The surface this antibody Fv covers takes in parts of two helices, the loop leading into the first of them, and a neighbouring stretch of strands, with charged side chains scattered among small hydrophobic patches. It belongs to a BMC domain-containing protein from Anaeroplasma, and the sequence used may be just one domain. Every structure here is a model, and every effect on binding is a prediction from scoring those models, with nothing measured.

The target: MEKIVLFSKESVDIDKIIDIELASDFGKYKRVIPAKWGVITILIYEEYYMRIESDLSVTIISDKRDSGTRVEVISAGGKKGMLAISAGAEKKAIMKVVDILKNEGFEVQED

The starting Fv: VH: QVQLQQPGAELVKPGASVKLSCKASGYISKYDSFHWVKQRPGHGLEWIGEIRPHNGRTNYNEKIQKKATLTADKSSSTAFMQLSSLTSEDSAVYYCARSVYSSYLDVWGAGTTVTVSS VL: DILLTQSPAILSVSPGERVSFSCRASQSVSGSLHWYQQRTNGSPRLLIKYANILVSGIPSRFSGSGSGTDFTLSINSVESEDIANYYCQQSYGLPWTFGSGTKLEIK

The two are predicted to dock like this:
């Protein structure tokens, strides 16, 4: 499992950014949950990776508030017997999303 | 506060083209996106598409085909929509509206009434 | 495209009454449903974002509810300035789509 957290001072809709920048969205799941502090958006993508003969799940969780937007990008999946190969694929999958967000002014946060 | 200025009316002939403008007054950020919405009497509101002036990126309603072409001039904070091969079906009010990378349109122009008259 | 069906086409009520506007989506739009008011000869104005979040500057008599496919806009005590058309809009999927609208009339 790979996880990266990003933050922007701008209050932006993550699903809008992803819809524009990622043309492909195999197995897409989206949930948008309004709350009194802001809006939570959950996006889940499934992508097949032939290298590991398995699907990878990329989960994006956005906490949008008036003060800014916090995003978690999480990848998990692949075969246990291929852990080192799976970890490389998981990193590649989340870095595609992370790079899009960084280009839109998000900064990676250290946890 | 951002305001969007549109010309009030355009009278054009069938088969011609028209270029509609939408000028933002006040501050616009790199996150601003300009949307166009068509309203015909009895047909409600139809989303045409959007343009982000910062990078020229566009997103179109595929059902409108190649009727509309969106452009922007970042230096003048102005978005444009060109409508081509005009027919009577294109007679409508055309609104420009803004989002700041959001899923809704929080600022609207007054609209431009386009009349295609043969 | 995600179809938004608004019913009824016309609501006619007396001042001070509660009124509700219905918007039904052809598929789930989760919470990505927004409401607009358009007065005669006016531009649309955003009232409610994300089903139930009241936009700053909109009177508190307006409220929204629903998730998934069934959504409601409510005015708890209608005033004469509320005479307008009301539209729902979804942002769950592209293209964005609007409902056909409901006209509010006051007797």
């Amino acid at each position: 499992m790979e996880k990266i957290v990003l933050f922007s001072k701008e209050s932006v809709d993550i699903d809008k950014i992803i819809d524009i920048e990622l043309a492909s969205d195999f197995g897409k799941y989206k949930r948008v949950i309004p709350a009194k502090w802001g809006v939570i958006t959950i996006l889940i993508y499934e992508e097949y990776y032939m290298r590991i003969e398995s699907d990878l799940s990329v989960t994006i969780i956005s906490d949008k508030r008036d003060s800014g937007t916090r995003v978690e990008v999480i990848s998990a999946g692949g075969k246990k017997g291929m852990l080192a190969i799976s970890a490389g694929a998981e990193k590649k999958a989340i870095m595609k999303v992370v790079d899009i967000l960084k280009n839109e002014g998000f900064e990676v946060q250290e946890d | 506060q951002v305001q969007l200025q549109q010309p009030g009316a355009e009278l054009v002939k069938p088969g011609a083209s028209v270029k509609l403008s939408c000028k933002a007054s006040g501050y616009i950020s790199k996150y601003d996106s300009f949307h166009w919405v068509k309203q015909r009497p009895g047909h409600g509101l139809e989303w045409i598409g959007e343009i982000r002036p910062h990078n020229g990126r566009t997103n179109y309603n595929e059902k409108i085909q190649k009727k509309a072409t969106l452009t922007a001039d970042k230096s003048s904070s102005t978005a444009f929509m060109q409508l081509s091969s005009l027919t009577s079906e294109d007679s409508a009010v055309y609104y420009c509206a803004r989002s700041v990378y959001s899923s809704y349109l929080d600022v609207w122009g007054a609209g431009t009434t386009v009349t295609v008259s043969s | 495209d995600i179809l938004l069906t608004q019913s009824p086409a016309i609501l006619s009520v007396s001042p001070g009454e509660r009124v509700s506007f219905s918007c039904r989506a052809s598929q789930s739009v989760s919470g990505s449903l927004h409401w607009y008011q358009q007065r005669t000869n006016g531009s649309p104005r955003l009232l409610i974002k994300y089903a139930n979040i009241l936009v700053s500057g909109i009177p508190s008599r307006f409220s929204g509810s629903g998730s998934g496919t069934d959504f409601t806009l409510s005015i708890n005590s209608v005033e004469s300035e509320d005479i307008a058309n009301y539209y729902c809009q979804q942002s769950y999927g592209l293209p964005w789509t609007f409902g056909s609208g409901t006209k509010l009339e006051i007797k």

Numbering is sequential along each chain and follows no antibody scheme. Binder residues carry VH or VL, and residues without either belong to the target. At the start, VH lies over the helices and loop, while VL mainly meets the strands from K30 to V39. Each candidate is made from the parent, the best design so far, and compared with it.

The first candidate is VH Y101F + VL W96N. VH Y101, in CDR-H3, packs on target V12 and I17 and makes a backbone hydrogen bond with D13, while VL W96 grazes K16. The pair is predicted to bind far worse. The phenylalanine still packs, now also on E104, and the asparagine hydrogen-bonds to K16. However, both backbone bonds to D13, from VH 101 and VH S103, disappear along with the VH E50 salt bridge to K16, suggesting that CDR-H3 sits less well.

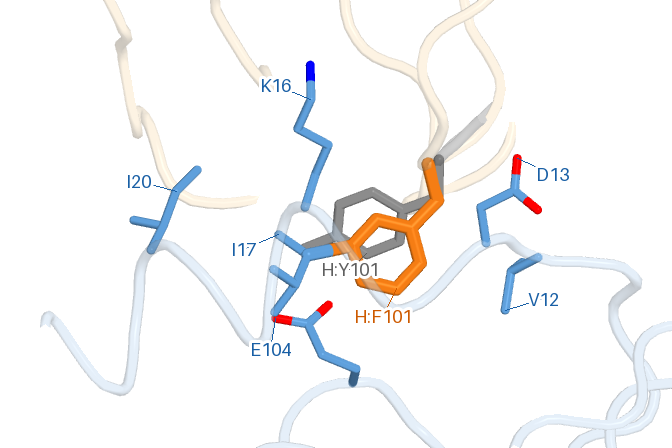
VH Y101F beside target V12, D13, K16, I17, I20 and E104, with the old side chain gray, the new one orange and target residues blue. Here and below, any dashes link polar atoms that lie close in one sampled model; the discussion ignores those that don't recur across predictions.

VL S32N + VL L94I changes a CDR-L1 serine that brushes target V32 and a CDR-L3 leucine with no steady contact. This candidate is strongly disfavored by the calculation, and no reliable pose emerges. The sparse original contacts do not explain why.

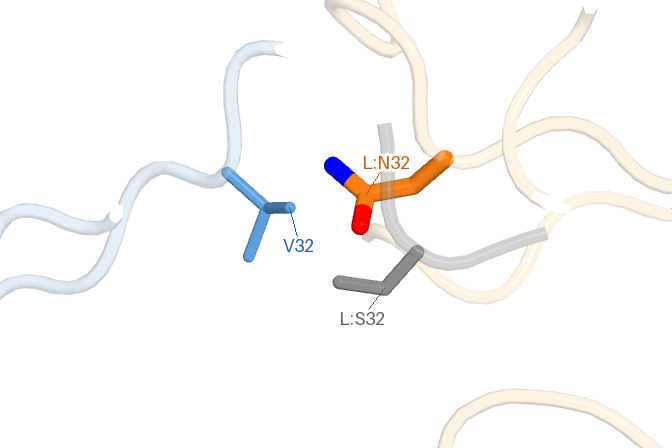
VL S32N near target V32.

In VH Y31R + VL Y50S, two tyrosines are replaced. VH Y31 rests on target E10 and bonds to the E104 backbone; VL Y50, in CDR-L2, covers V32, P34 and V39 and hydrogen-bonds to D13 and K64. The result is far inferior by the score, with no trustworthy placement on the target. Serine is too small to cover that hydrophobic patch, a plausible cause, though the arginine may contribute.

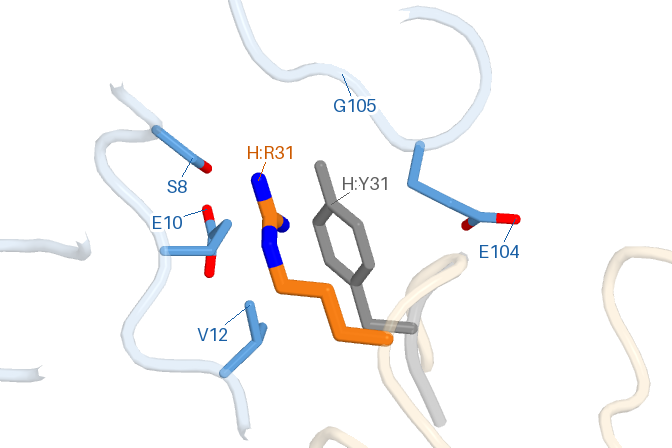
VH Y31R laid onto the parent's pose, near target E10, V12 and E104.

VH V100A + VL N52D alters a valine just touching target S11 and an asparagine lying against P34. It is a much poorer predicted binder, and its position is uncertain. A charge beside proline may be costly, or the valine may support CDR-H3, but the contacts settle neither idea.

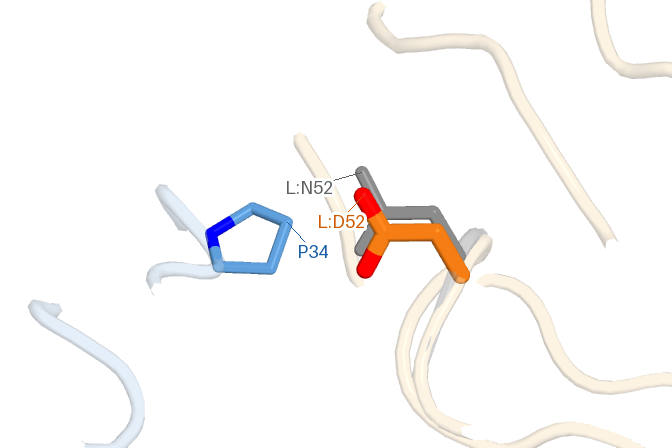
VL N52D laid onto the parent's pose, beside target P34.

Next is VH S99D + VL Y92F. The CDR-H3 serine has no consistent partner, and the CDR-L3 tyrosine packs on target K30 and bonds to it through both backbone and side chain. The calculation favors this pair, which becomes the parent. VH D99 forms a salt bridge with K16, joining VH E50 on that lysine. VL F92 gives up the hydroxyl's bond but keeps the rest, and VH R52, N55 and R57 gain contacts with E21. The added charge pair is the likeliest benefit, although neither substitution is tested alone.

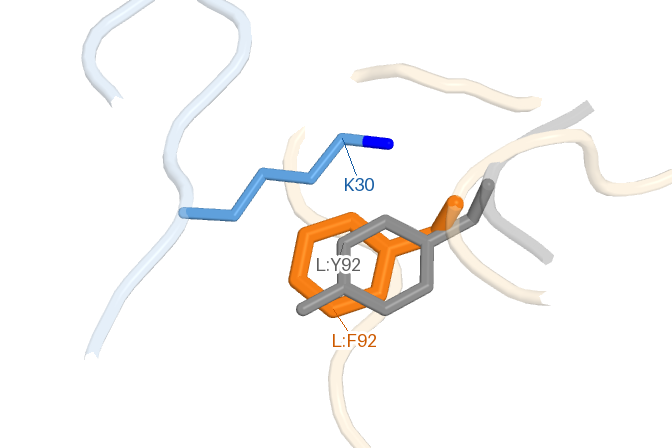
VL Y92F against target K30.

VH Y31I + VL S30T replaces the tyrosine on target E10 and E104 and a CDR-L1 serine that touches R31 and V32 and bonds to the V32 backbone. Predicted binding is essentially unchanged, so the parent stays. The threonine preserves that bond, the isoleucine only skims E10 and V12, and VH Y101 gains packing on I20. Either the contacts of VH Y31 are worth little or their loss is offset.

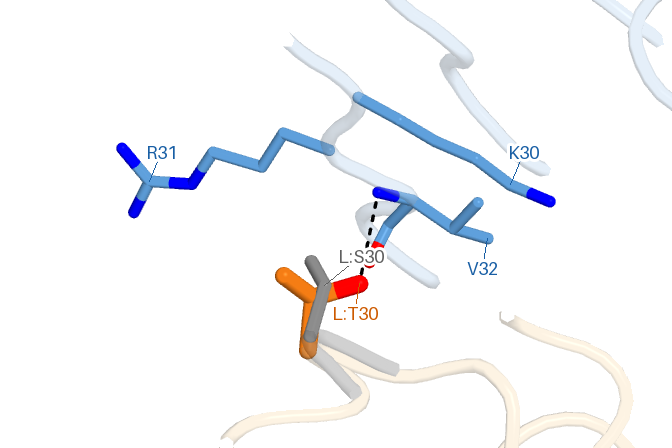
VL S30T alongside target K30, R31 and V32.

VH Y101S + VL Y50M takes out the ring on target V12, I17 and E104 and the ring on V32, P34 and V39. Both residues also hydrogen-bond to D13. The combination is computed to be highly unfavorable and yields no dependable pose. Stripping a broad aromatic contact from each chain probably leaves too little to seat the Fv.

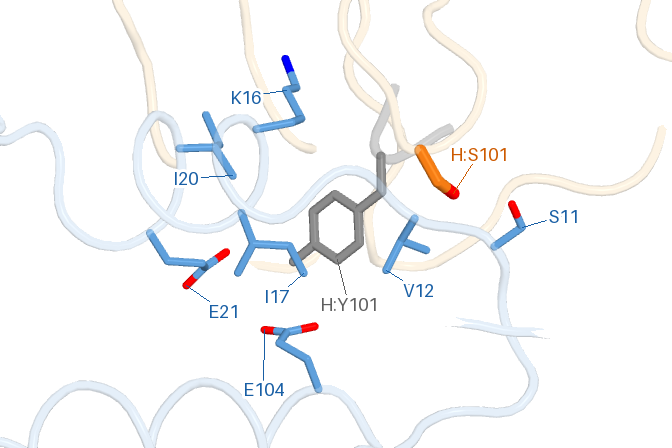
VH Y101S laid onto the parent's pose, among target V12, K16, I17, I20 and E104.

With VH Y31H + VH E50N, the tyrosine on target E10 changes together with a CDR-H2 glutamate that pairs with K16 and touches I20. This one is predicted to bind worse. The histidine packs on E10 and V12 without bonding to E104, the asparagine hardly reaches K16, and VH R52 and N55 let go of E21. Since isoleucine at VH 31 was tolerated, suspicion falls on the lost salt bridge.

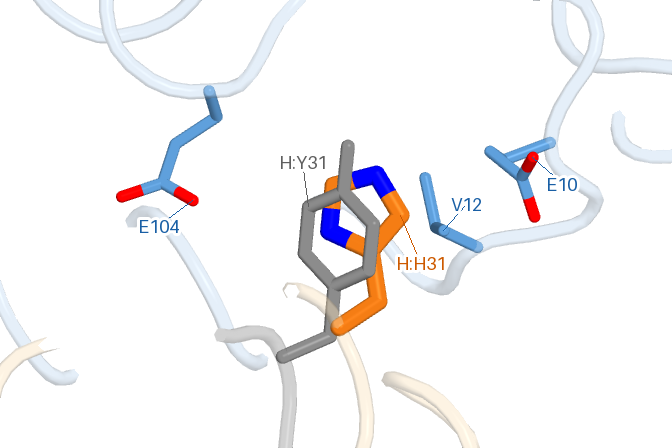
VH Y31H near target E10, V12 and E104.

VH K30R + VH S33F concerns two CDR-H1 residues in marginal contact, the lysine with target N103 and E104 and the serine with K16. The candidate is superior by the score and takes over as parent. The arginine bonds to the N103 backbone and forms a salt bridge with E104, while the phenylalanine packs on K16 and I20. VH Y101 and R57 add contacts with I20, and VH S102 bonds to K16, though the recently gained E21 contacts go. Both side chains seem to fill space left underused, so the credit cannot be divided.

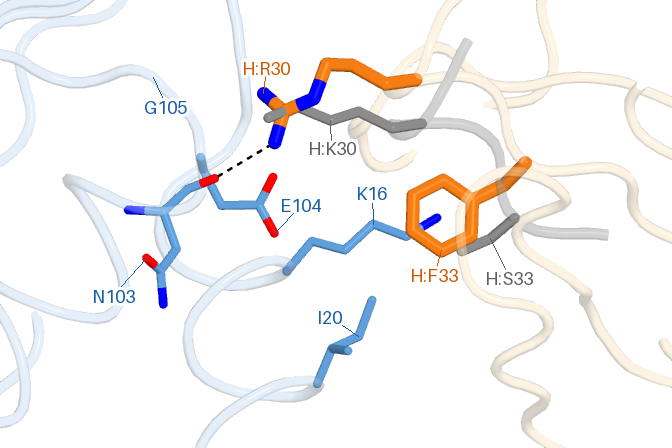
VH K30R and VH S33F with target K16, I20, N103 and E104.

VH N59D + VL W96N changes two fringe residues, which lightly touch target I20 and K16, respectively. It is a poorer predicted binder. Neither new side chain holds a contact, VH R57 loses its salt bridge to E21, and VH S102 and S103 lose their backbone bonds to K16 and D13. The effect looks indirect. That D13 bond has vanished in both candidates with asparagine at VL 96, which may unsettle CDR-H3.

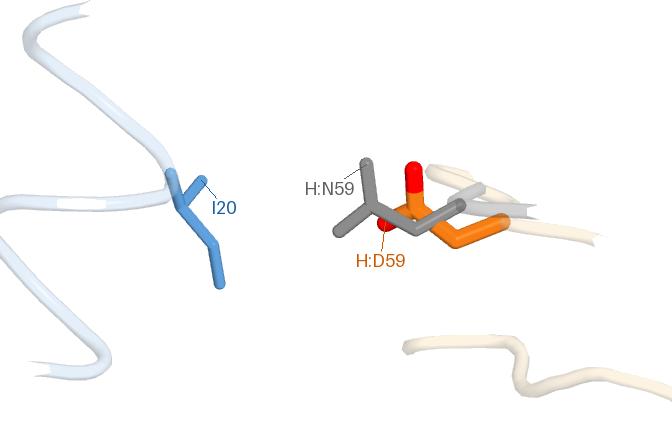
VH N59D near target I20.

VH D99E + VL G31V lengthens the acid paired with target K16 and adds a side chain to a glycine that bonds backbone to backbone with V32. The calculation disfavors this heavily and finds no convincing pose. Valine may crowd the close approach of the two backbones, or glutamate may overshoot the lysine.

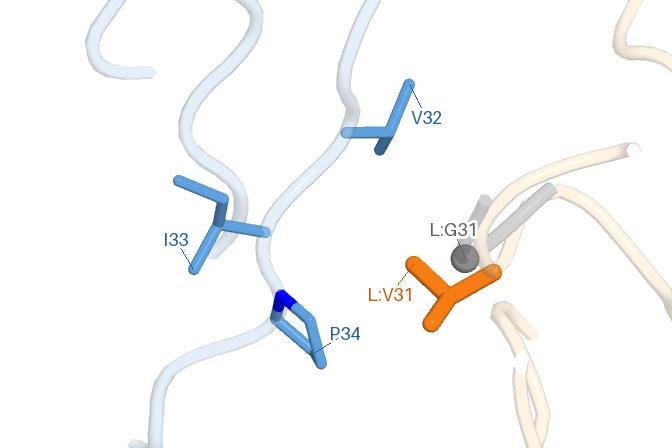
VL G31V beside target V32, I33 and P34.

In VH F33E + VL F92Y, the ring on target K16 and I20 becomes an acid, and the ring on K30 regains its hydroxyl. The pair is inferior by the score. The glutamate does make a salt bridge with K16, and the tyrosine recovers its bond to K30, but VH 33, R57 and Y101 each lose a contact with I20. With two acids already on K16, a third is probably worth less than hydrophobic cover.

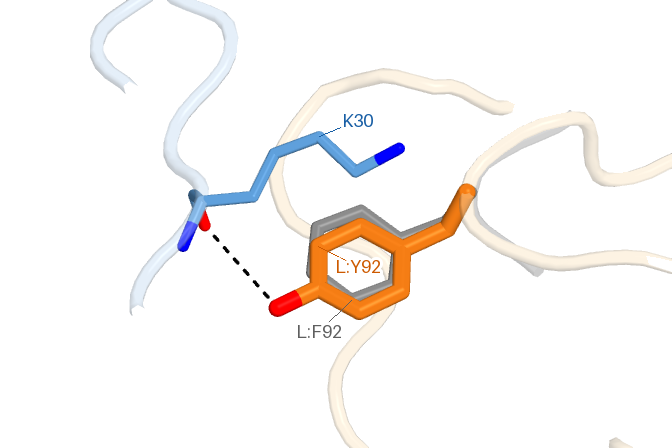
VL F92Y against target K30.

VH R30K + VL S30L changes the arginine holding target N103 and E104 and the serine bonded to the V32 backbone. Predicted binding is far worse, and the model cannot place the Fv with confidence. Earlier parents docked with lysine at VH 30, so the leucine is the stronger suspect, being bulky and unable to make the bond that serine and threonine supply.

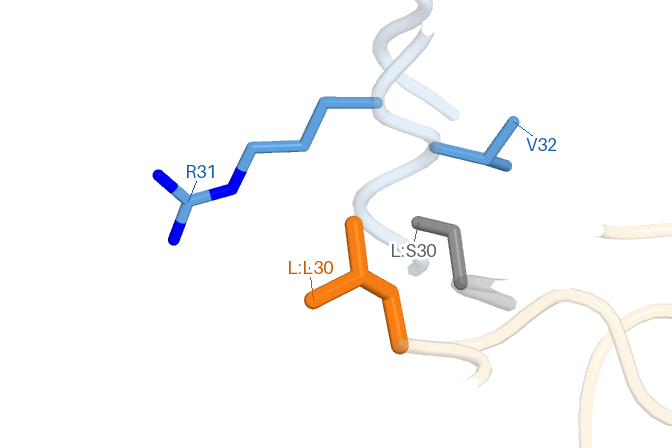
VL S30L beside target R31 and V32.

VH F33W + VH S103H enlarges both the ring on target K16 and I20 and a CDR-H3 serine that bonds to D13 through backbone and side chain. This is computed to be unfavorable. The tryptophan keeps the same partners, and the histidine retains the backbone bond, packs on D13, D15 and K16, and bonds to D15. Yet VH Y101 loses its I20 packing and its hydrogen bond to E104, so the added bulk may nudge that tyrosine aside.

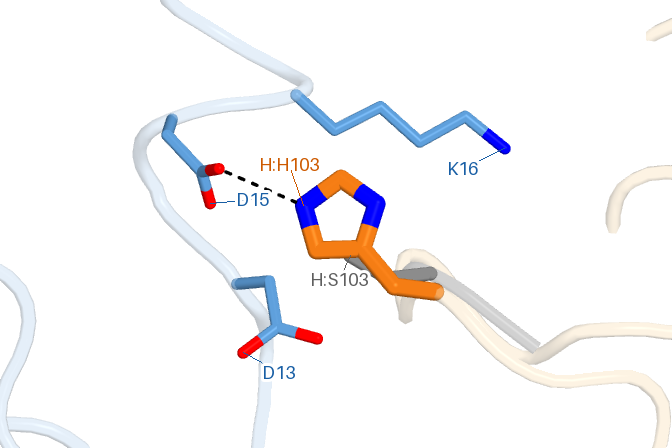
VH S103H with target D13, D15 and K16.

VH S103R + VL W96G replaces the same serine on target D13 and the tryptophan at the edge of K16. It comes out level by the score, and the parent is kept. The arginine holds the backbone bond and forms salt bridges with D15 and D19, but comes close to the positive K30. The glycine makes no steady contact, VL L94 reaches D19, and VH R57 and Y101 each lose a hydrogen bond. Gains and losses seem to cancel, and the tryptophan is evidently dispensable in this setting.

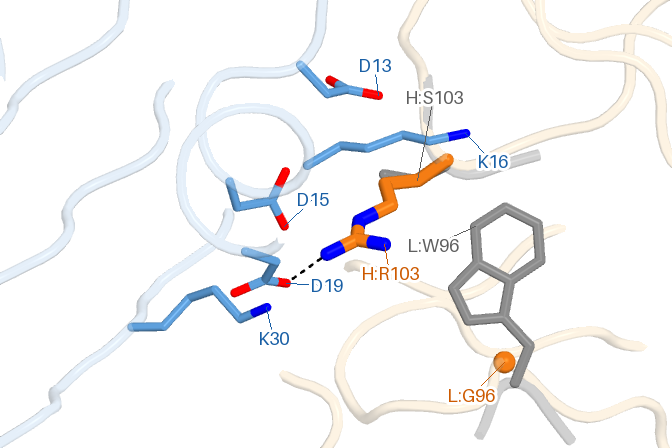
VH S103R and VL W96G around target D13, D15, K16, D19 and K30.

VH F33Y + VH D99S adds a hydroxyl to the ring on target K16 and I20 and returns the aspartate paired with K16 to serine. The candidate is predicted to bind worse. The salt bridge is gone, the tyrosine packs only on K16, and three supporting contacts with K16 and I20 disappear. A weaker hold on this helix is the likely reason, and either substitution could contribute.

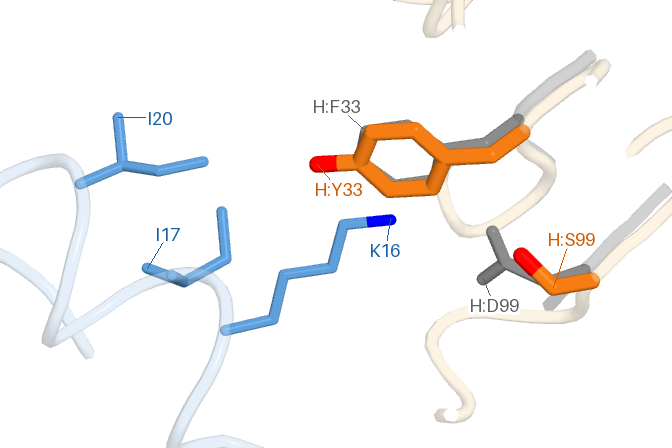
VH F33Y and VH D99S near target K16, I17 and I20.

VH Y31R + VL F92W changes the tyrosine on target E10 and E104 and the phenylalanine on K30. The calculation disfavors it. Both new residues reproduce the old contacts, which leaves the decline unexplained. A pose does survive with arginine at VH 31, pointing to VL Y50S as the larger problem in their earlier pairing.

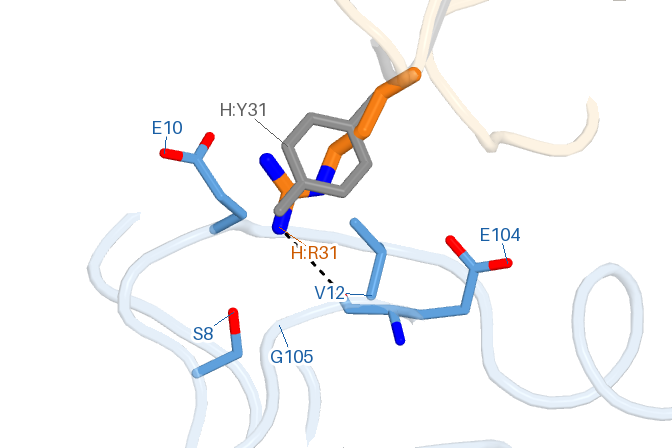
VH Y31R near target E10, V12 and E104.

VH Y104D + VL S30L replaces a CDR-H3 tyrosine that grazes target K64 and the serine against R31 and V32. It is a far poorer predicted binder, without a credible pose. Both candidates with leucine at VL 30 behave this way, which strengthens the case against it, though losing the tyrosine could also disturb CDR-H3.

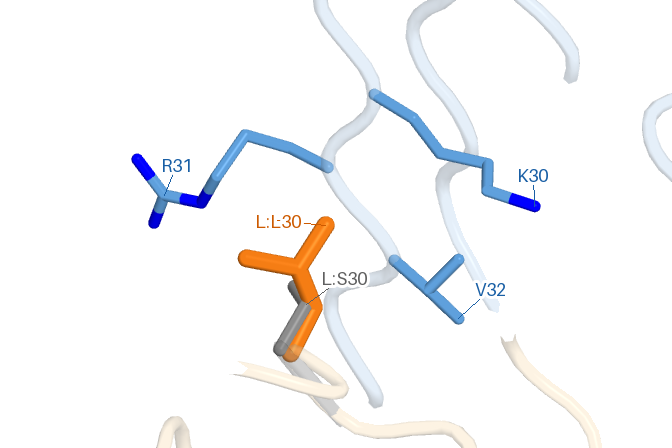
VL S30L laid onto the parent's pose, beside target K30, R31 and V32.

The best design overall carries VH K30R + VH S33F + VH S99D + VL Y92F. It is predicted to bind far better than the starting Fv, and its interface is modelled with confidence.

Its sequences: VH: QVQLQQPGAELVKPGASVKLSCKASGYISRYDFFHWVKQRPGHGLEWIGEIRPHNGRTNYNEKIQKKATLTADKSSSTAFMQLSSLTSEDSAVYYCARDVYSSYLDVWGAGTTVTVSS VL: DILLTQSPAILSVSPGERVSFSCRASQSVSGSLHWYQQRTNGSPRLLIKYANILVSGIPSRFSGSGSGTDFTLSINSVESEDIANYYCQQSFGLPWTFGSGTKLEIK

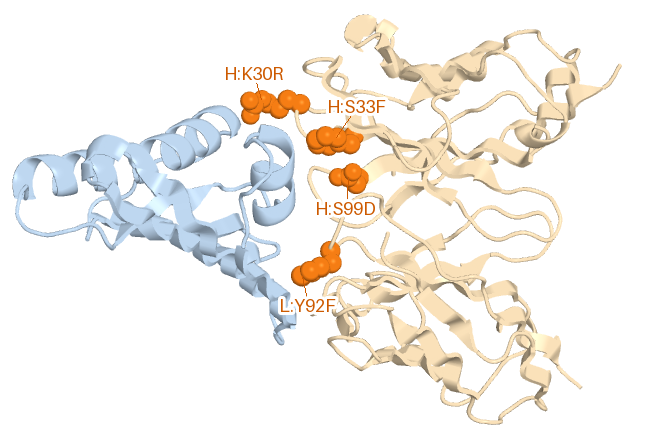
The whole final complex, with the target pale blue, the binder pale orange and the side chains that differ from the start as orange spheres.

Because substitutions always came in pairs, the preferences at single positions remain inferences. On the helices, the predictions favor surrounding target K16 with glutamate at VH 50, aspartate at VH 99 and phenylalanine at VH 33, whose ring also covers I20. They favor arginines at VH 30 and VH 52 for E104, and at VH 57 for E21. Tyrosine at VH 101 spans V12, I17 and I20 while its backbone, with that of VH S103, holds D13.

Along the strands, the predictions favor tyrosine at VL 50 over V32, P34 and V39, phenylalanine at VL 92 on K30, and small residues against the V32 backbone: serine or threonine at VL 30 and glycine at VL 31. There appears to be some latitude at VH 31 and VH 103. They argue against bulk in CDR-L1, removing the rings at VH 101 and VL 50, neutralizing the acids around K16, and accepting new polar contacts at the expense of packing on I20.